Student: The target is a MazF family transcriptional regulator from Pseudonocardiales, with this sequence: MRRGEVWRYRSVIEREGRSPLRLILSADSLIASSSVPTVYGAHFADTDPQSLVAVRVGEFGWANLVEIDRPLRSRLIERVGEATTVEMEQIDNALRATFEL

The starting minibinder is: HLSMRQKIIIKILEKIKNFLIPLVFKLRKERKKARKRGDKKAKILSKIIDPLHDAPDDLEQEIQVTKN

Folding the sequences together gives this model.
């Protein structure tokens, strides 16, 4: 698991019509820490949320940086891909805008 | 090694989680019935269900963080 990978999340209660995917946002050094059972992830939307802080990531949909959660590692069950370098630059810009950095 | 306080907190969080799961399914069932009738109660049920839907995941996260 590395920053910029797209993973399938398995929720406690399956929500129909919602993407189960998460874009991993945590730094690789934090991900490598065995003492932290969670990582930060962004939700995906299947339709364009028309937001300044939503970024299209390949065929996975739109990573929506106003919808960040902290999934358990144990519920991220499958790596399905990763964002490109250009897409991650856009993600970084969206994060800076979201938190006024 | 969990403290007595941590064990009590985990038990409470697990009880709340186990209560919420069947409640969410029950409310979804009632919303489905209301939708079939065209009953505007379906919109009210959605406002109750939506914040509850992610709560079991949030509780599980807190349980596991407390165990670490």

Tutor: All structures and binding effects here come from predictions, not laboratory measurements.

Student: I'd welcome your opinion on whether Q to K at position 64 pushes the binder's predicted affinity up or down.

Tutor: Neither direction, it seems. In the binder's second helix, either side chain rests against the target's L72, so the added charge appears to offer little. We keep the starting design.

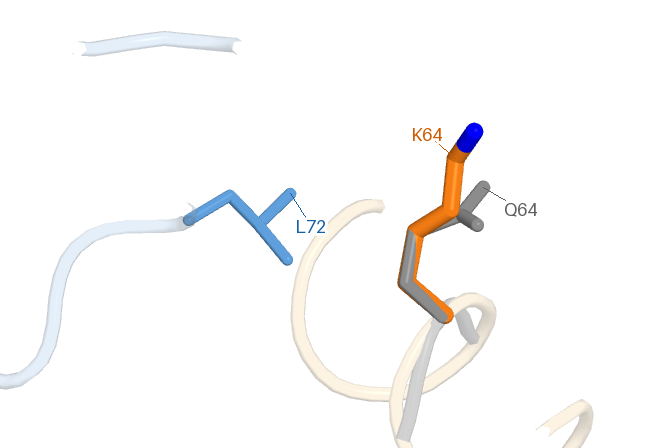
Q to K at position 64 beside the target's L72, with the old side chain gray, the new one orange and target residues blue. Each close-up shows one of several predicted models, with close polar atoms joined by dashes; some don't hold up in repeat predictions, and the text doesn't count them.

Student: Do Q to F at position 64 and V to Y at position 65 together reduce predicted affinity?

Tutor: Yes, they reduce it. F64 touches the target's P37 as well as L72. Where V65 only grazed the target's P37 and R70, Y65 lies against both and hydrogen-bonds to T38. The binder's D57 stops packing against the target's Y9, so the bulky rings may disturb the fit elsewhere. Neither swap stays.

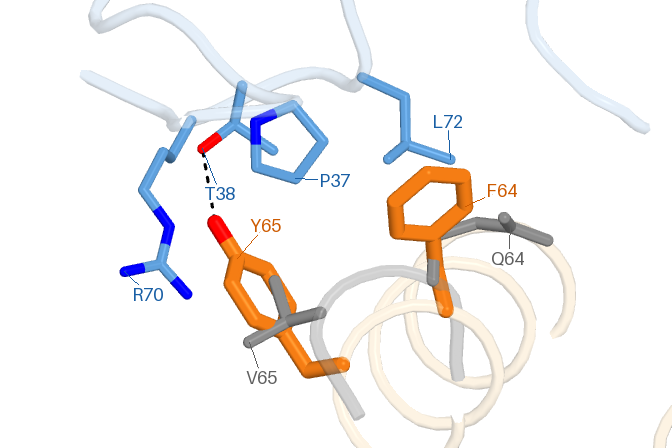
Q to F at position 64 and V to Y at position 65, with the target's P37, T38, R70 and L72.

Student: What does H to E at position 53 do to the modelled strength of the complex?

Tutor: Strengthens it. H53, in the second helix, lay against the target's I13 and R15. Glutamate gives up I13 but forms a salt bridge with R15, and pairing opposite charges plausibly outweighs that loss. This becomes the best design so far.

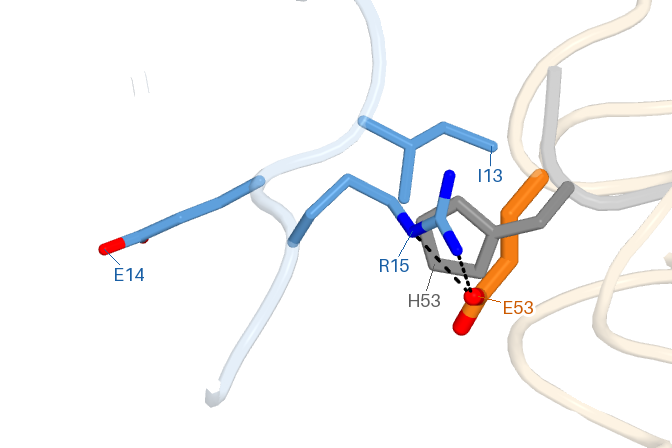
H to E at position 53, with the target's I13, E14 and R15.

Student: Tell me plainly whether E to Q at position 60 helps or harms predicted binding.

Tutor: Harms. Both side chains touch the target's L72, but the salt bridge to its R75 becomes a neutral hydrogen bond. The charge probably matters, and E60 stays.

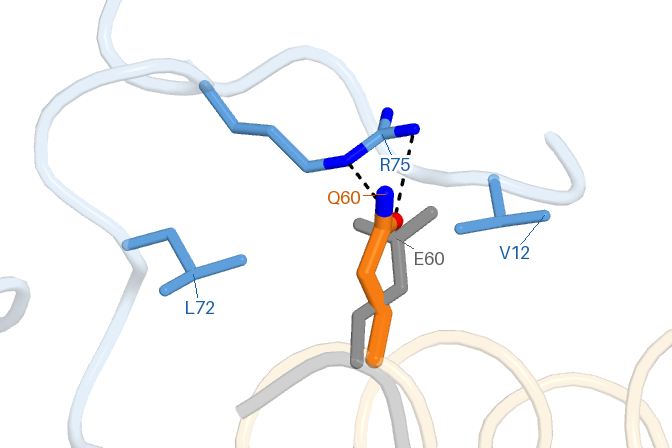
E to Q at position 60, with the target's V12, L72 and R75.

Student: Does N to Q at position 68 push the computed affinity up or down?

Tutor: Neither, it seems. Both amides sit against the target's P37 from the binder's tail, where extra length adds no contact. We keep N68.

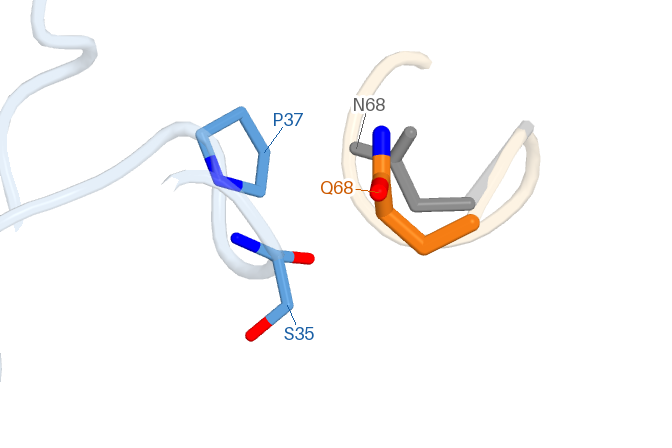
N to Q at position 68, with the target's S35 and P37.

Student: Does D to L at position 57 reduce predicted affinity?

Tutor: Yes, sharply. D57, in the second helix, hydrogen-bonds to the target's Y9 and the backbone of V12. Leucine still fits against Y9, S11 and V12 but cannot make those bonds, likely leaving polar groups covered and unpaired. The swap is dropped.

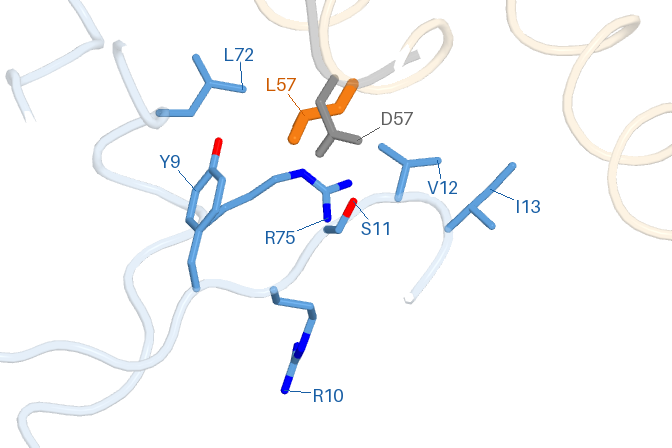
D to L at position 57, with target residues including Y9, S11 and V12.

Student: What do K to L at position 41 and E to Q at position 60 do to the complex's predicted strength?

Tutor: They weaken it greatly. Position 41 has no lasting contact with the target either way. Q60 loses the link to the target's R75 entirely, and the binder's D54 loses its salt bridge to the target's R18. The drop exceeds that for Q60 alone, so L41 may contribute indirectly. Both are discarded.

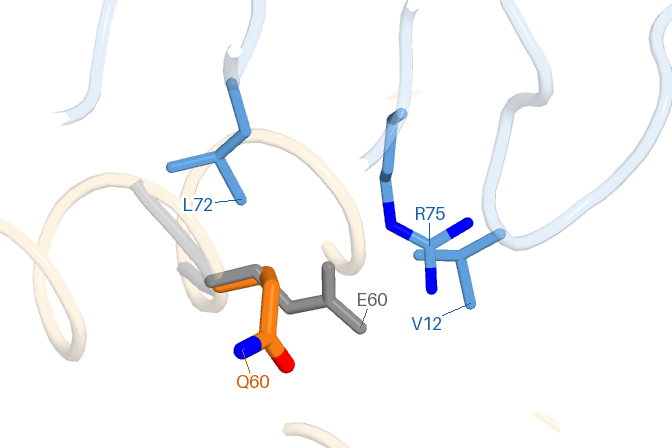
E to Q at position 60, with the target's V12, L72 and R75.

Student: Plainly, do E to H at position 53 and Q to T at position 61 help or harm modelled binding?

Tutor: They harm it. H53 touches the target's I13, E14 and R15 but has no salt bridge. T61 keeps contact with the target's L72 while losing glutamine's hydrogen bond to the R70 backbone. Histidine fared worse than glutamate before, making it a suspect, but this step cannot separate the swaps. The best design so far is unchanged.

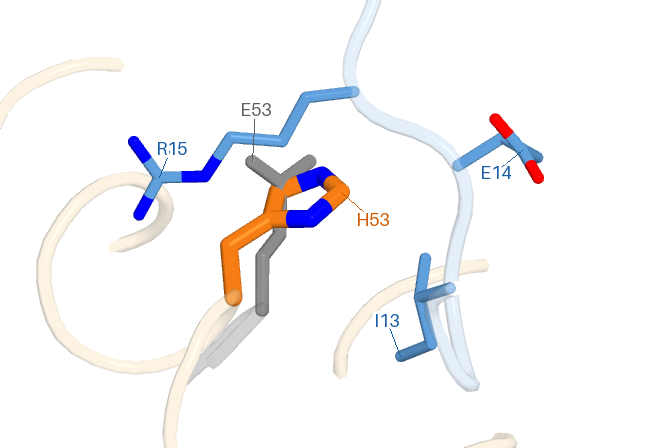
E to H at position 53, with the target's I13, E14 and R15.

Student: I'd welcome your opinion on whether P to I at position 56 with Q to T at position 61 moves predicted affinity up or down.

Tutor: Up. P56 touched the target's V12 and I13, whereas I56 touches just V12, and T61 again loses the bond to the R70 backbone. The binder's R28 gains a salt bridge to the target's E16, while its D57 lets go of Y9. Replacing proline may steady the second helix while keeping a nonpolar partner for V12, though neither swap is isolated. Both enter the best design so far.

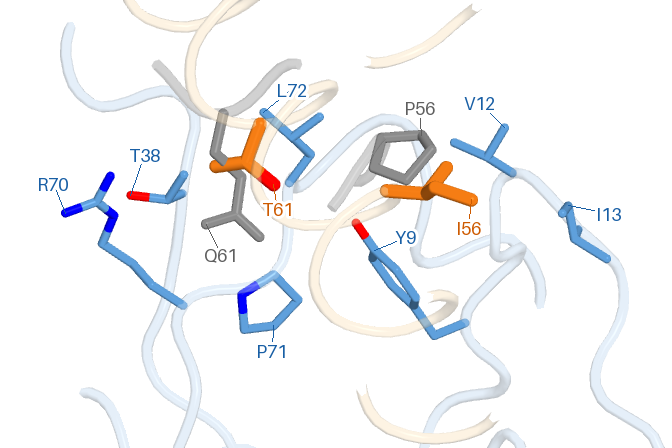
P to I at position 56 and Q to T at position 61, with target residues including V12, I13, R70 and L72.

Student: Does E to M at position 53 reduce the computed affinity?

Tutor: No, it leaves it about as is. Methionine loses the salt bridge to the target's R15 but lies against both R15 and I13, and the binder's D50 picks up a bridge to R15. These changes may cancel out. E53 stays.

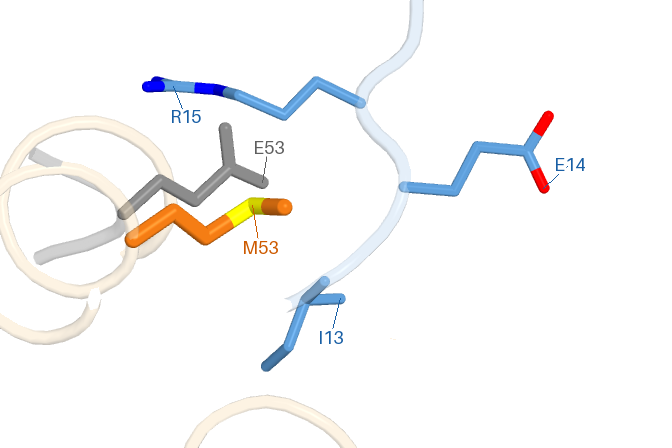
E to M at position 53, with the target's I13, E14 and R15.

Student: What does E to D at position 53 do to the modelled strength of the complex?

Tutor: Weakens it. Aspartate still touches the target's R15 but forms no salt bridge, presumably because it is shorter. Since uncharged methionine held up, reach seems to matter here, and charge alone is not enough. We keep E53.

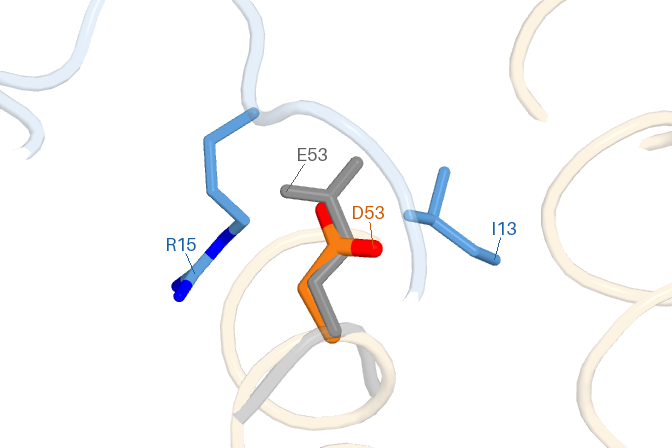
E to D at position 53, with the target's I13 and R15.

Student: Tell me plainly whether I to F at position 56 helps or harms predicted binding.

Tutor: Harms, by a lot. Phenylalanine adds the target's I13 to the V12 contact, but the binder's R28 loses its bridge to the target's E16, and the binder's D50 no longer rests on R18. The ring may be too bulky to sit against this target loop without shifting it. I56 stays.

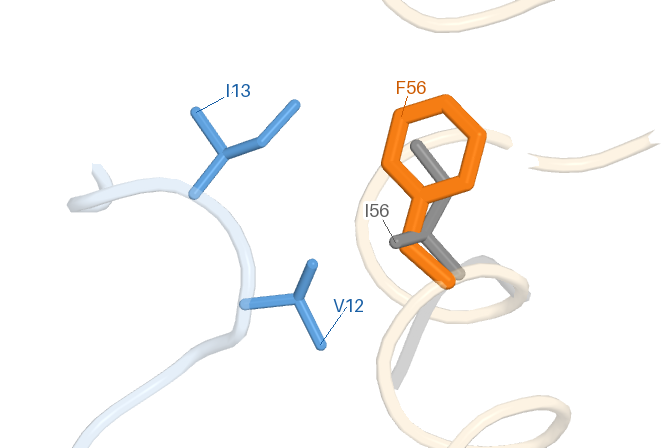
I to F at position 56, with the target's V12 and I13.

Student: In your opinion, does E to K at position 62 push expected affinity up or down?

Tutor: Up. E62, in the second helix, had a salt bridge to the target's R70, and K62 has no persistent target contact, so the local contacts don't explain the gain. Elsewhere, the binder's D50 and E53 form bridges to the target's R18, while E53 and D57 give up theirs to R15. That rearrangement might be responsible. K62 joins the best design so far.

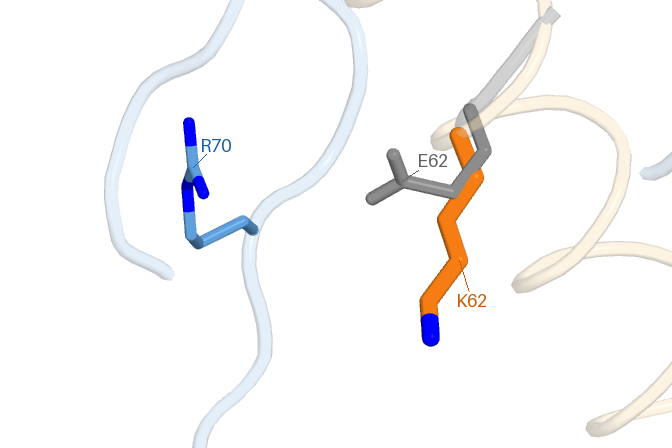
E to K at position 62, with the target's R70.

Student: Do D to H at position 50 and I to K at position 56 reduce predicted affinity?

Tutor: Yes, severely. H50 keeps the packing and backbone hydrogen bond with the target's R18 but loses the salt bridge. K56 brings a charge against the target's nonpolar V12 and I13. Either could be costly, and neither is kept.

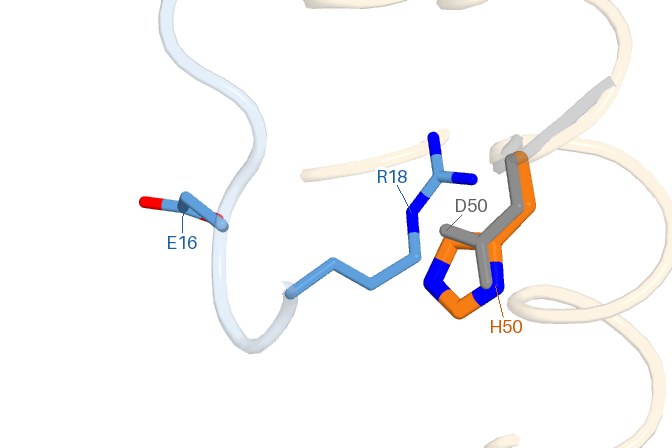
D to H at position 50, with the target's E16 and R18.

Student: What do D to T at position 57 and N to L at position 68 do to the complex's computed strength?

Tutor: They weaken it greatly. In the best design so far, D57 hydrogen-bonds to the target's S11 and V12 backbone, whereas T57 merely brushes Y9. L68 stays against the target's P37 but loses asparagine's bond to the S35 backbone. The earlier leucine result makes position 57 a likely contributor, without proving it. Both are dropped.

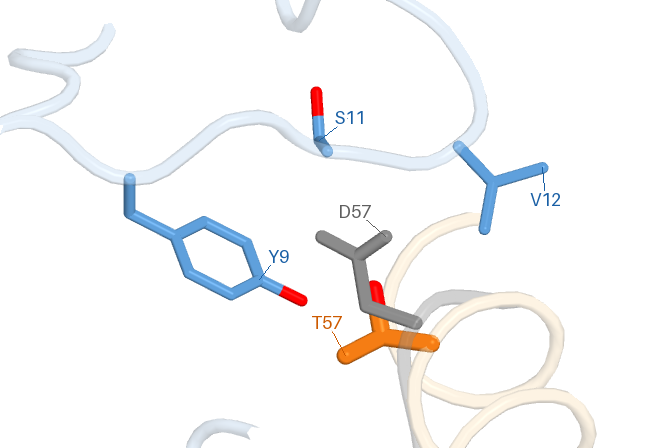
D to T at position 57, with the target's Y9, S11 and V12.

Student: Plainly, do D to R at position 50 and D to S at position 57 help or harm predicted binding?

Tutor: They harm it heavily. R50 puts a positive charge beside the target's R18, where a salt bridge used to be. S57 hydrogen-bonds to the target's R15 but leaves S11 and V12. Repulsion and lost anchoring may both count, and we keep both aspartates.

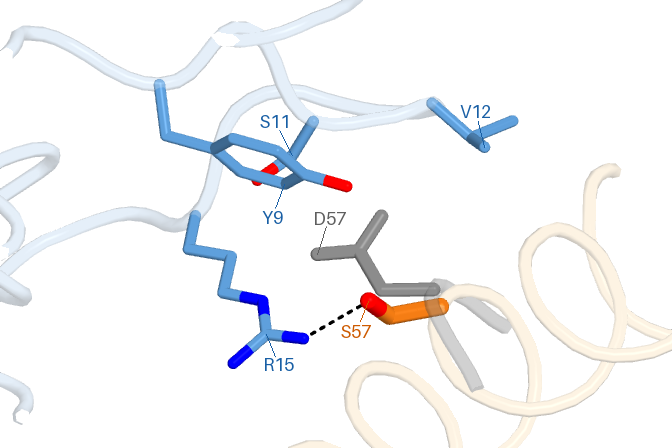
D to S at position 57, with the target's Y9, S11, V12 and R15.

Student: I'd welcome your view on whether D to E at position 57 sends modelled affinity up or down.

Tutor: Down. Glutamate keeps the bond to the target's V12 backbone and trades the S11 hydrogen bond for one to Y9. The binder's R28 loses its bridge to the target's E16, and its D50 loses packing and a backbone bond with R18. The longer side chain may nudge the loop out of place. D57 stays.

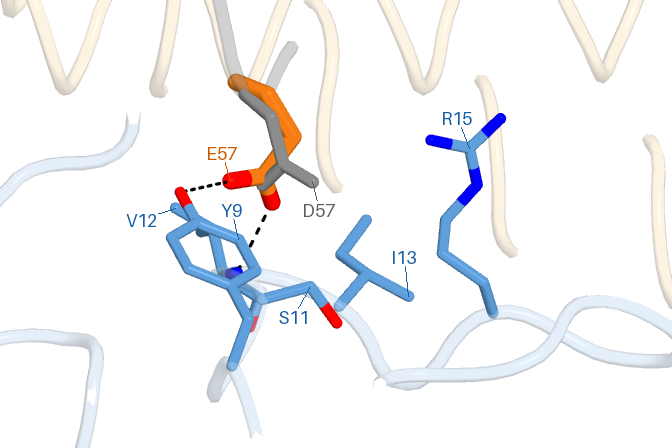
D to E at position 57, with the target's Y9, S11, V12, I13 and R15.

Student: Do R to K at position 28 and D to E at position 57 reduce predicted affinity?

Tutor: Yes, they reduce it. K28, in the first helix, keeps the hydrogen bond to the target's E14 backbone but loses contact with E16, which pairs with the binder's R35 instead. E57 again bonds to the target's Y9 and V12 backbone. E57 alone already does worse, so lysine's share is unclear. Neither is kept.

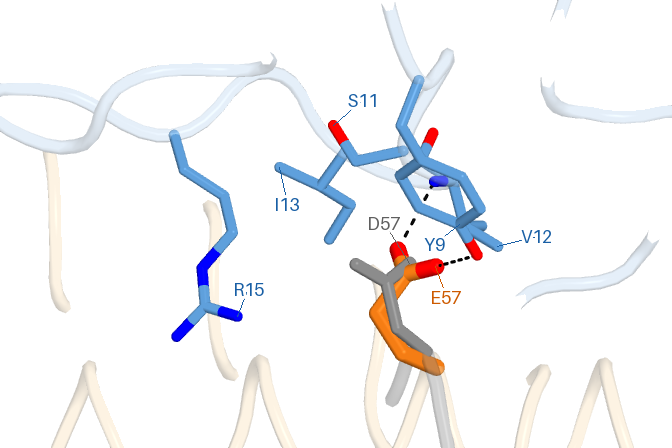
D to E at position 57, with the target's Y9, S11, V12, I13 and R15.

Student: Which design comes out best overall?

Tutor: The one carrying H to E at position 53, P to I at position 56, Q to T at position 61 and E to K at position 62. It is predicted to bind far better than the start, with a confidently modelled interface. Its sequence is: HLSMRQKIIIKILEKIKNFLIPLVFKLRKERKKARKRGDKKAKILSKIIDPLEDAIDDLETKIQVTKN

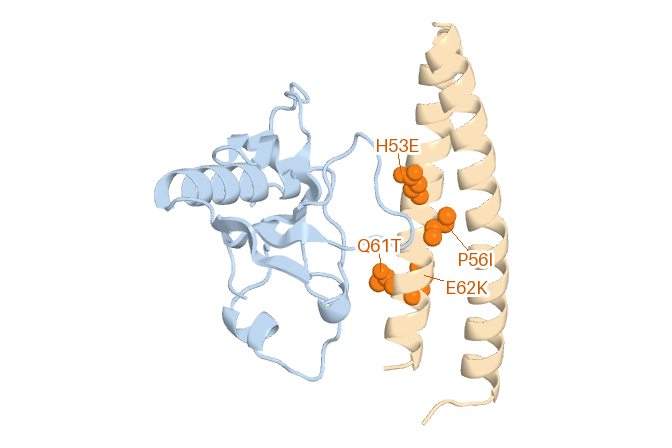
The final complex, with the target pale blue, the binder pale orange and side chains that differ from the start as orange spheres.

Student: So what does this target want from a binder?

Tutor: The predictions favor a close fit to the target's loop from S11 to R18. Binder position 57 does best as aspartate, bonded to the target's S11 and V12 backbone, and every design replacing it fares worse. Position 56 suits a moderately sized nonpolar residue such as isoleucine against the target's V12. The binder's I21, V24 and F25 cover the target's I13, though no swap probes them.

Around that core, the predictions favor complementary charges. The binder's acidic D50, E53 and D54 face the target's R15 and R18, its E60 pairs with R75, and its R28 and R31 meet E16. Position 53 does best with a long side chain, glutamate or methionine. Positions 64 and 68 tolerate similar polar residues, and position 62 does better with lysine despite losing a salt bridge.

They disfavor phenylalanine at 56, paired aromatic rings at 64 and 65, and removing the charge at 60. Positive charges at 50 or 56 also look risky, though each appears only alongside another swap.